Reading a minibinder's interface with a SpoIIAA-like protein

The target is a SpoIIAA-like protein from Asticcacaulis, or possibly one domain of it: MSIRARLVFDVDDARRMITVKYFGDLDSKTIADTLAAQFQSLEQPWLYDSLFDMRRFEGVVVLDDLAQMARAWNQAARGRDAGRLTAIVSADPLTHARQKAYEAGLPLRIVRTFNELTEATQWLEAMRNATDPKLAS

The starting binder has 88 residues: MAKKEKSFEEIERAHRELYRKLRRKYRGNPFAEEILEKIRKARIGQMTYKDAIELYRLVKQLPGVSDEDFAEIGDIVDDWILAKRRAQ

Modelled complex:
């Protein structure tokens, strides 16, 4: 039996860090709907850095769905997420080829895509230590 | 910006164009020949979601595939997913 398709949304309030893990051949609409509901459940989601771990993702995220999510996010955040960090972890060449679309959709955030989880976590720690040492620990 | 809706027939044409481009790029590469035949055989109008993912995975198996080629197959799969949604 293949990996069960699911999305795991983890919120660390003390560290102001959201981790989203993708598993299996999750369909793009389910991803978009789930993320919207999860972020809407948070009081101030624009205060969080985020890590999107797509290493075990076997599906495709449709660009129109990303654009719609980005528009909804920017309307809710209204610029209050400026300078927040987003790390994306994937070895999938399509994800890397679409890096400029991710940046354009989240223009005030610092967005980077990594091949390896350890690279992403090291980058997040370094950047968070430089700006807010209390949140990095 | 609104994306133009594509029919399965239009997506099929885009798929054939991508296949011909890849065939030229990998001409004479025996490792690529089997992969290209599987890409050629894909039936756009009859695919399931798992078939569409497999089509994308076949392109990933080609040696030295460029970011542009990945974007092209990504666009075909995107268009197919959107067309499938409209048909439901």
């Amino acid at each position: 039996m293949s990996i069960r398709a699911r999305l795991v949304f983890d919120v660390d309030d003390a560290r102001r860090m959201i981790t989203v893990k993708y598993f299996g051949d999750l369909d793009s609409k389910t991803i978009a709907d789930t993320l919207a509901a999860q972020f809407q459940s948070l009081e101030q989601p624009w205060l969080y850095d985020s890590l999107f771990d797509m290493r075990r993702f076997e599906g495709v995220v449709v660009l129109d769905d990303l654009a719609q999510m980005a528009r909804a996010w920017n309307q809710a955040a209204r610029g209050r997420d400026a300078g927040r960090l987003t790390a994306i972890v994937s070895a999938d060449p399509l994800t890397h080829a679409r890096q400029k679309a991710y940046e354009a959709g989240l223009p005030l955030r610092i967005v980077r895509t990594f091949n390896e989880l350890t690279e992403a976590t090291q980058w997040l720690e370094a950047m968070r230590n430089a700006t807010d040492p209390k949140l990095a620990s | 910006m609104a994306k133009k809706e594509k029919s399965f027939e239009e997506i099929e044409r885009a798929h054939r164009e991508l296949y011909r481009k890849l065939r030229r790029k990998y001409r004479g590469n025996p490792f690529a020949e089997e992969i290209l035949e599987k890409i050629r055989k894909a039936r756009i109008g009859q695919m399931t979601y798992k078939d569409a993912i497999e089509l994308y995975r076949l392109v990933k198996q080609l040696p030295g595939v460029s970011d542009e080629d990945f974007a092209e197959i990504g666009d075909i799969v995107d268009d197919w997913i959107l067309a499938k949604r409209r048909a439901q």

The site on the target combines a loop carrying Val60 and Val62, a helix carrying Pro93, Leu94, Ala97 and Arg98, and acidic residues including Asp25, Asp64, Asp65 and Asp92. The binder meets it mainly with helices 3 and 4. Every structure and binding outcome here comes from computational prediction, not measurement. Each variant is compared with the reference, the best design so far.

On binder helix 3, Tyr56 packs against target Asp92 and Leu94, hydrogen-bonding to the former and to the backbone of the latter. If the reference acquires p.Tyr56Gln, which way does predicted binding move? Downward. The variant has no reliable pose, suggesting that the interface at this stage depends on the ring's contacts.

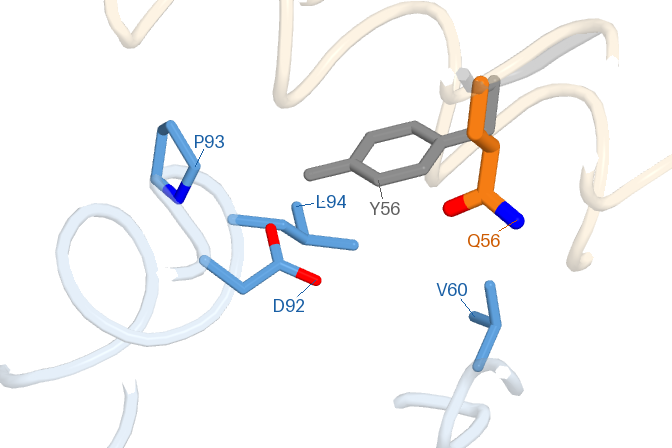
The edit p.Tyr56Gln is overlaid on the reference pose, with the old side chain gray, the new one orange, and target Val60, Asp92, Pro93 and Leu94 blue. Here and below, any dashes link polar atoms that lie close in one sampled model; the discussion ignores those that don't recur across predictions.

Arg85, on binder helix 4, forms a salt bridge with target Asp65. Does the p.Arg85Lys variant lose affinity? Yes, predicted affinity falls, and the binder's placement becomes uncertain. Lysine keeps the charge, so arginine's longer reach or broader hydrogen-bonding group probably matters.

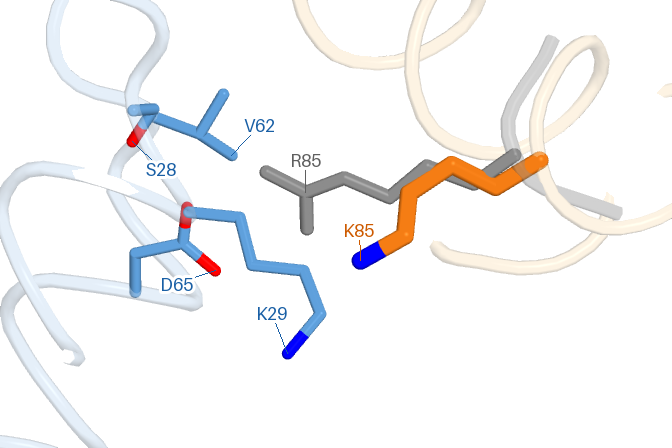
The edit p.Arg85Lys is overlaid near target Ser28, Lys29, Val62 and Asp65.

On the same helix, Asp78 touches target Val62, hydrogen-bonds to the Leu63 backbone and pairs with Arg98. Would p.Asp78Tyr strengthen the grip? No, the modelled grip weakens, with no dependable pose. A bulky neutral ring presumably cannot replace a small carboxylate serving two polar partners.

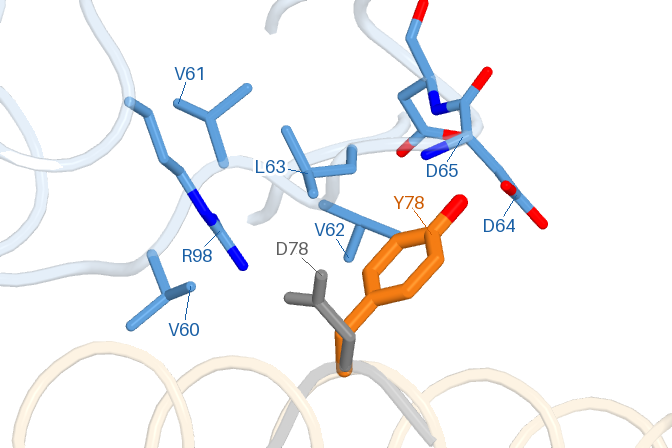
The edit p.Asp78Tyr is overlaid near target Val62, Leu63 and Arg98.

Asp75, also on helix 4, only grazes target Arg98. Does p.Asp75Ala raise binding? It lowers predicted binding and leaves the pose unresolved. Attraction between opposite charges may contribute, but so faint a contact does not really explain the loss.

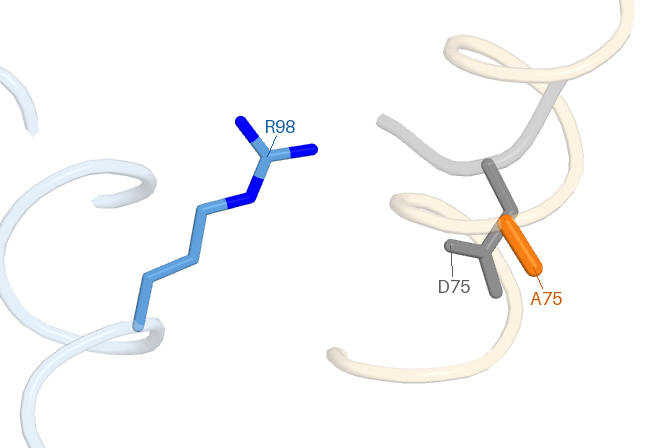
The edit p.Asp75Ala is shown with target Arg98.

Ala71 of helix 4 scarcely reaches target Leu94. Is p.Ala71Leu a help, a hindrance or neither? A large help in the prediction, and this variant becomes the reference. Leu71 rests against target Ala97, while binder Phe70 gains contact with target Leu94 and binder Ile81 with target Val60. Binder Lys50 loses its salt bridge to Asp25, and binder Ile53 its packing against Gly59 and Val60. The larger nonpolar side chain likely fills spare room and seats helix 4 better.

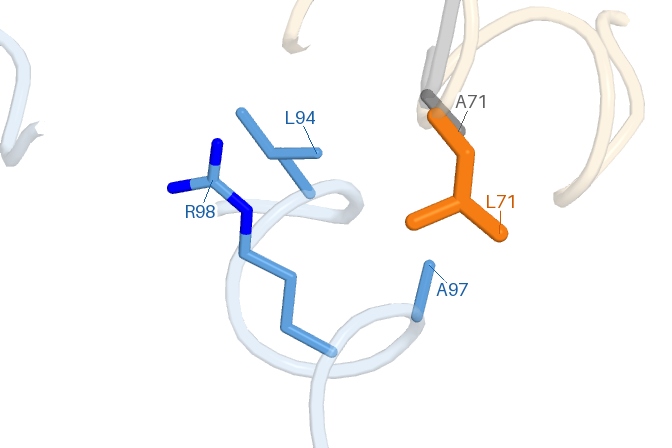
The edit p.Ala71Leu is shown with target Leu94, Ala97 and Arg98.

Lys3, in a binder loop, now just brushes target Asp64. Does p.Lys3Arg tighten or loosen the modelled complex? Neither; it fares about the same, and the reference keeps lysine. Arg3 lies against Asp64 and binder Leu71 reaches target Arg98, but added contacts need not bring an advantage.

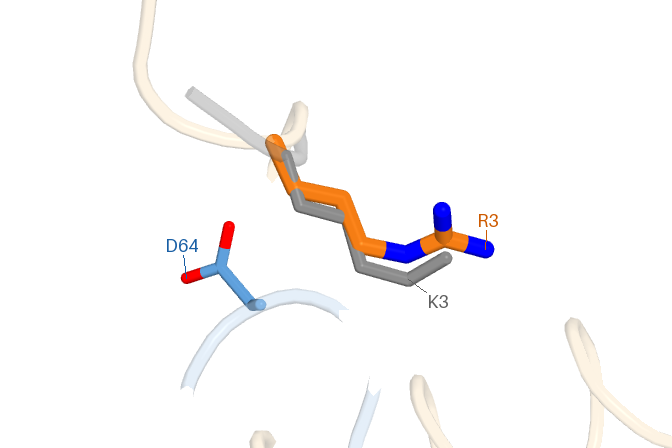
The edit p.Lys3Arg is shown with target Asp64.

Binder Tyr56 still packs and hydrogen-bonds with target Asp92 and Leu94. Where would p.Tyr56Trp move predicted binding? Sharply downward, with no trustworthy pose. Tryptophan's double ring may be too bulky for this spot.

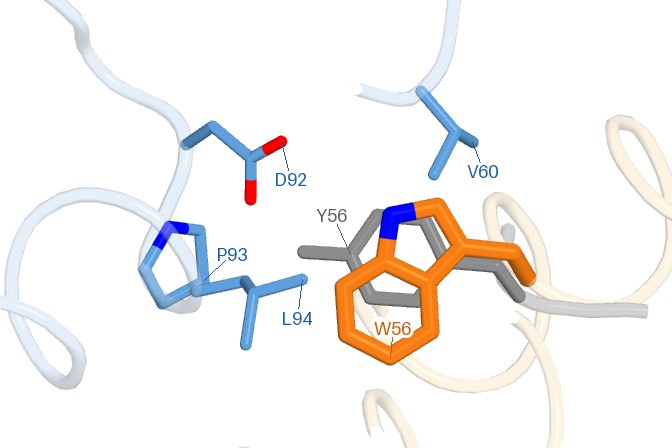
The edit p.Tyr56Trp is shown with target Val60, Asp92, Pro93 and Leu94.

Leu82, on helix 4, sits against target Val62. Does p.Leu82Glu cost affinity? Yes, a great deal of predicted affinity. Glu82 still touches Val62 but brings its negative charge close to target Asp64, so repulsion is a likely cause. Elsewhere, binder Ile81 loses target Val60, while binder Ile53 regains target Gly59.

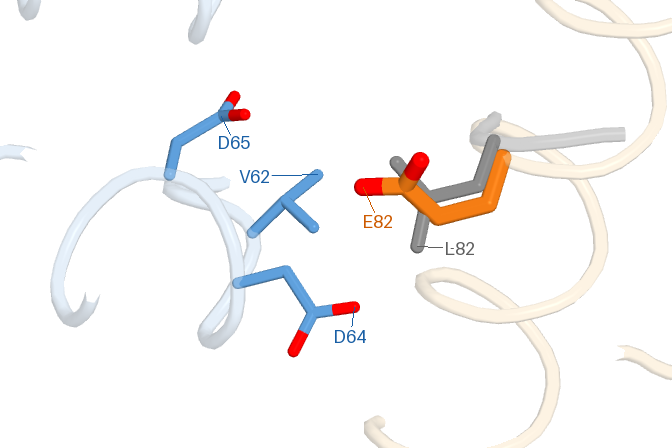
The edit p.Leu82Glu is shown with target Val62, Asp64 and Asp65.

Binder Asp78 continues to link target Val62, the Leu63 backbone and Arg98. Would p.Asp78Val give a firmer hold? No, the computed hold is far weaker, and no clear pose emerges. Valine is compact where tyrosine is large, so the missing carboxylate seems the shared problem.

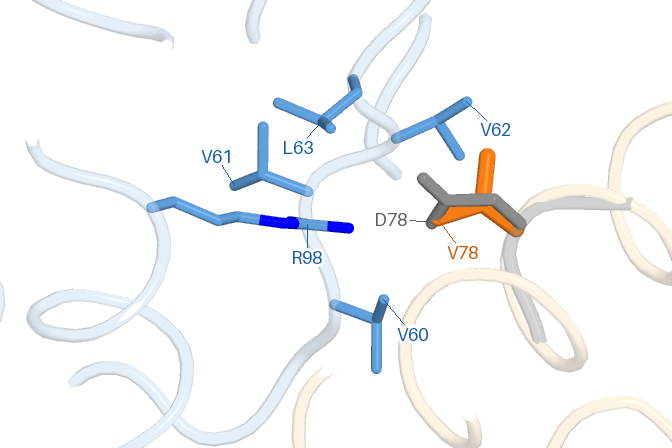
The edit p.Asp78Val is overlaid near target Val62, Leu63 and Arg98.

In the Leu71 reference, binder Tyr56 has its original contacts with target Asp92 and Leu94. Does p.Tyr56Gln raise predicted binding here? It does, and the edit is carried forward. Gln56 keeps only the packing against Leu94, but binder Lys60 now touches Asp92 and forms a salt bridge with it, and Leu71 meets target Arg98. Plausibly, once Leu71 steadies the interface, the ring becomes dispensable and a slimmer residue lets Lys60 in. The same edit can have opposite effects in different backgrounds.

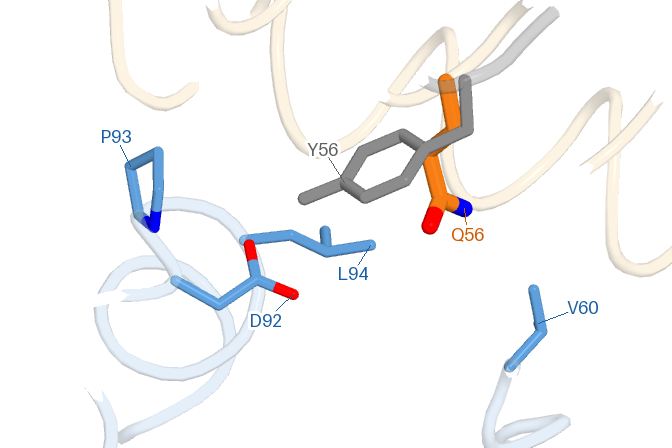
The edit p.Tyr56Gln is shown with target Val60, Asp92, Pro93 and Leu94.

Phe70, on helix 4, leans on target Pro93 and Leu94. Does p.Phe70Val help, hinder or do neither? It is predicted to hinder greatly, and the binder cannot be placed with confidence. Valine may be too short to reach Pro93, and its early branching suits helices poorly.

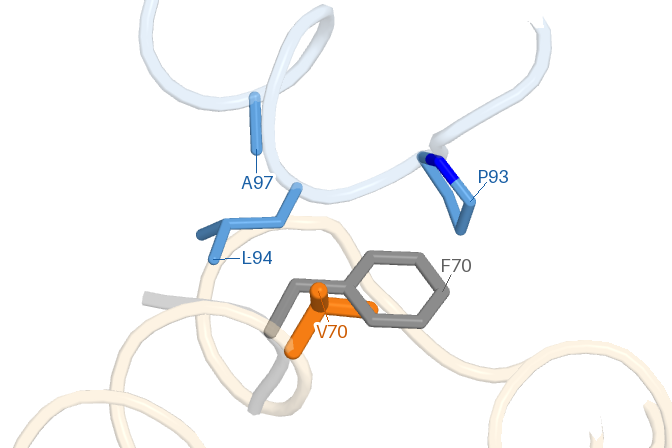
The edit p.Phe70Val is overlaid near target Pro93, Leu94 and Ala97.

Tyr49, on helix 3, currently hydrogen-bonds to the backbone of target Val60. Is the modelled complex tighter or looser with p.Tyr49Gln? Much looser. Gln49 instead touches target Asp25 and hydrogen-bonds to it and to the Leu26 backbone, while binder Val77 loses Val60. The new bonds apparently cannot make up for releasing the Val60 loop.

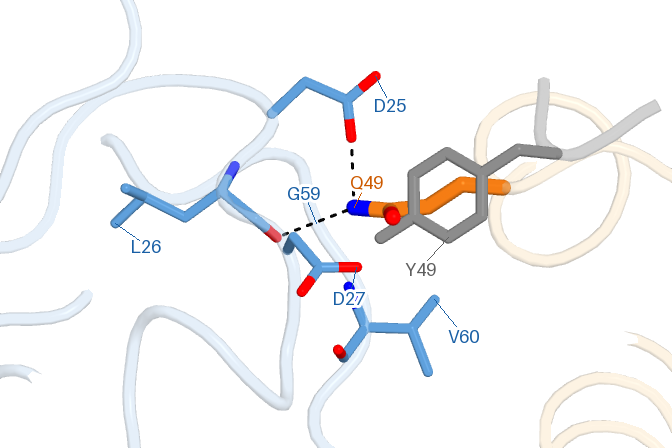
The edit p.Tyr49Gln is shown with target Asp25, Leu26 and Val60.

One turn along, binder Ile53 lightly touches target Asp25, Glu58, Gly59 and Val60. Which way does p.Ile53Ser send predicted binding? Steeply down, without a settled pose. These light contacts do not explain the size of the drop, though isoleucine may support neighboring side chains or the binder's fold.

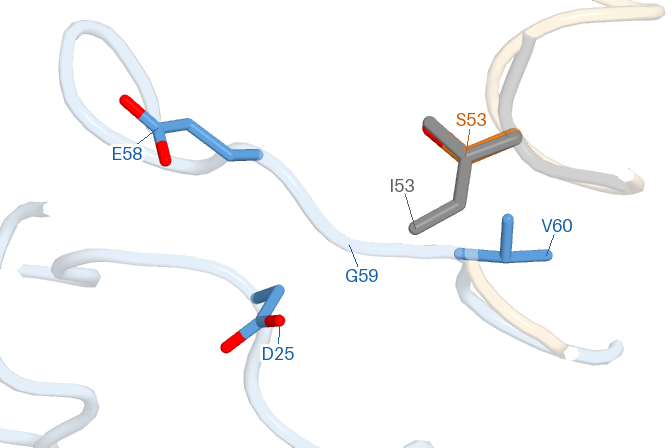
The edit p.Ile53Ser is overlaid near target Asp25, Glu58, Gly59 and Val60.

Binder Phe70 remains against target Pro93 and Leu94. Does the p.Phe70Leu variant lose affinity? No, it gains predicted affinity and becomes the reference. Leu70 keeps only the Pro93 contact, so contacts alone do not explain the gain. Leucine reaches farther than valine and favors helices, and it may fit more easily than a rigid ring.

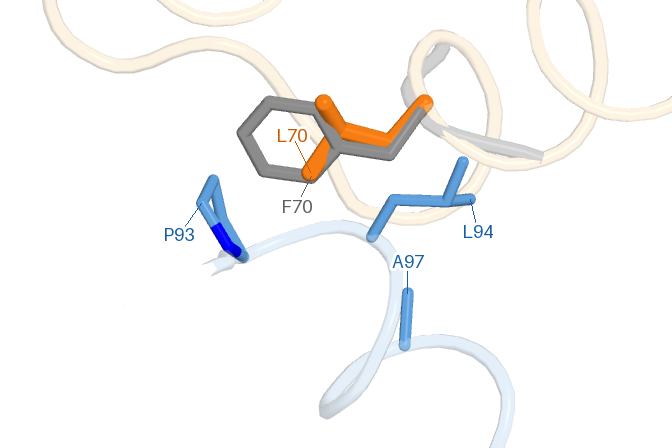
The edit p.Phe70Leu is shown with target Pro93, Leu94 and Ala97.

Met1, in the binder's opening loop, makes glancing contact with target Arg71. Would p.Met1Val strengthen the grip? No, the predicted grip is much weaker and the pose uncertain. Nothing in that marginal contact accounts for so large an effect.

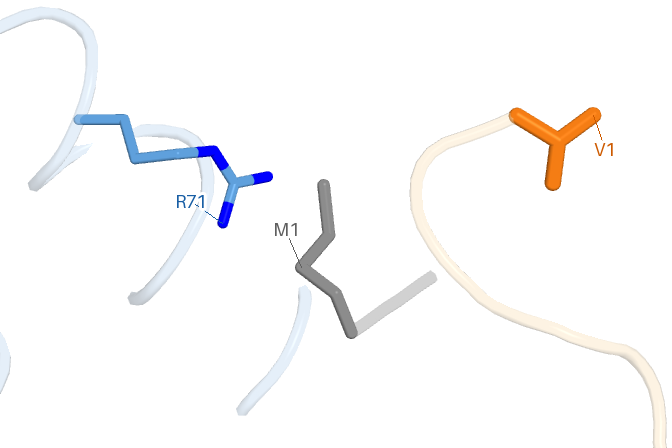
The edit p.Met1Val is overlaid near target Arg71.

Binder Leu82 still rests on target Val62. Does p.Leu82Phe raise binding? It doesn't; computed binding drops heavily, with no convincing pose. Taken with the glutamate variant, this suggests that the position needs leucine's shape as well as its nonpolar character.

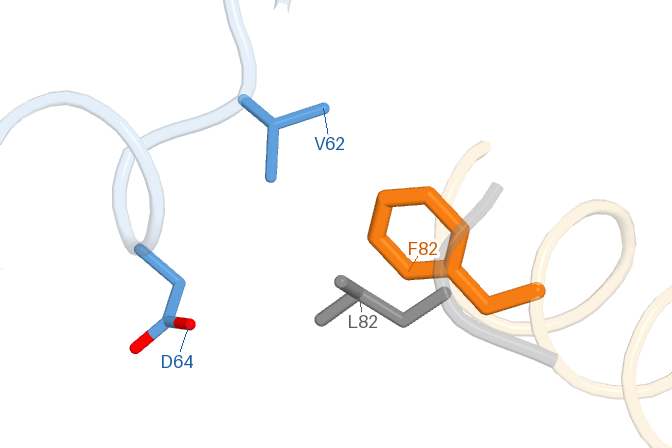
The edit p.Leu82Phe is overlaid near target Val62 and Asp64.

Val77, on helix 4, packs against target Val60. What is your verdict on p.Val77Ala: help, hindrance or neither? A major hindrance in the model. Ala77 makes no lasting target contact. Binder Ile53 and Gln56 pick up Val60, and binder Arg57 pairs with target Asp25, but Tyr49 loses its bonds to the target backbone at Leu26 and Val60, and Lys60 loses target Pro93. Shrinking the side chain probably leaves a gap that shifts helix 3.

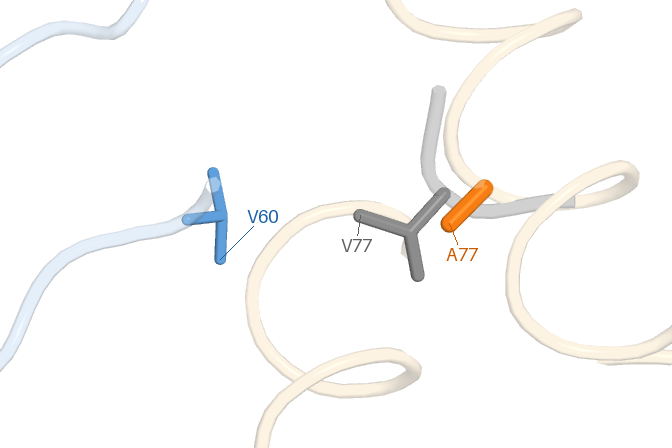
The edit p.Val77Ala is shown with target Val60.

The best design overall carries p.Tyr56Gln, p.Phe70Leu and p.Ala71Leu. It has a confidently modelled interface and is predicted to bind far better than the start. Its sequence is: MAKKEKSFEEIERAHRELYRKLRRKYRGNPFAEEILEKIRKARIGQMTYKDAIELQRLVKQLPGVSDEDLLEIGDIVDDWILAKRRAQ

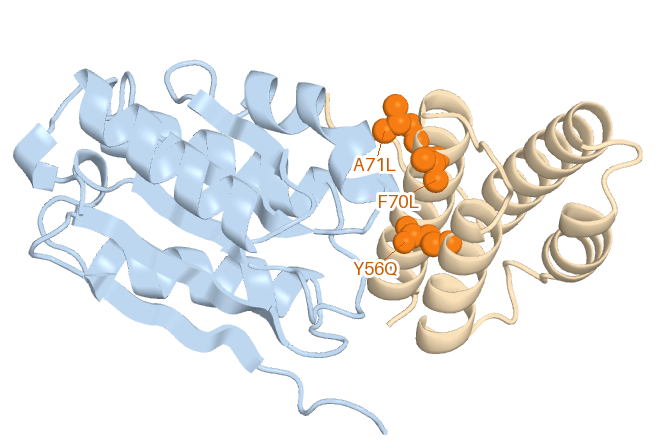
The final complex shows the target in pale blue and the binder in pale orange, with Gln56, Leu70 and Leu71 as orange spheres.

Against this target, the predictions favor a helix 4 lined with medium-sized nonpolar side chains: Leu70 on target Pro93, Leu71 on Ala97 and Arg98, and Val77, Ile81 and Leu82 across the target's Val60 and Val62. They also favor specific polar anchors. Binder Asp78 joins the target's Leu63 backbone and Arg98, binder Arg85 pairs with Asp65, and binder Tyr49 bonds to the backbone at Leu26 and Val60. With Leu71 present, glutamine is preferred at binder position 56, accompanied by a salt bridge from Lys60 to target Asp92.

The predictions disfavor removing the carboxylate at binder position 78, placing glutamate or phenylalanine at 82, using tryptophan at 56, and shortening 70 to valine or 77 to alanine. They also favor keeping binder Met1, Ile53 and Asp75, a reminder that a residue with little target contact is not necessarily free to change.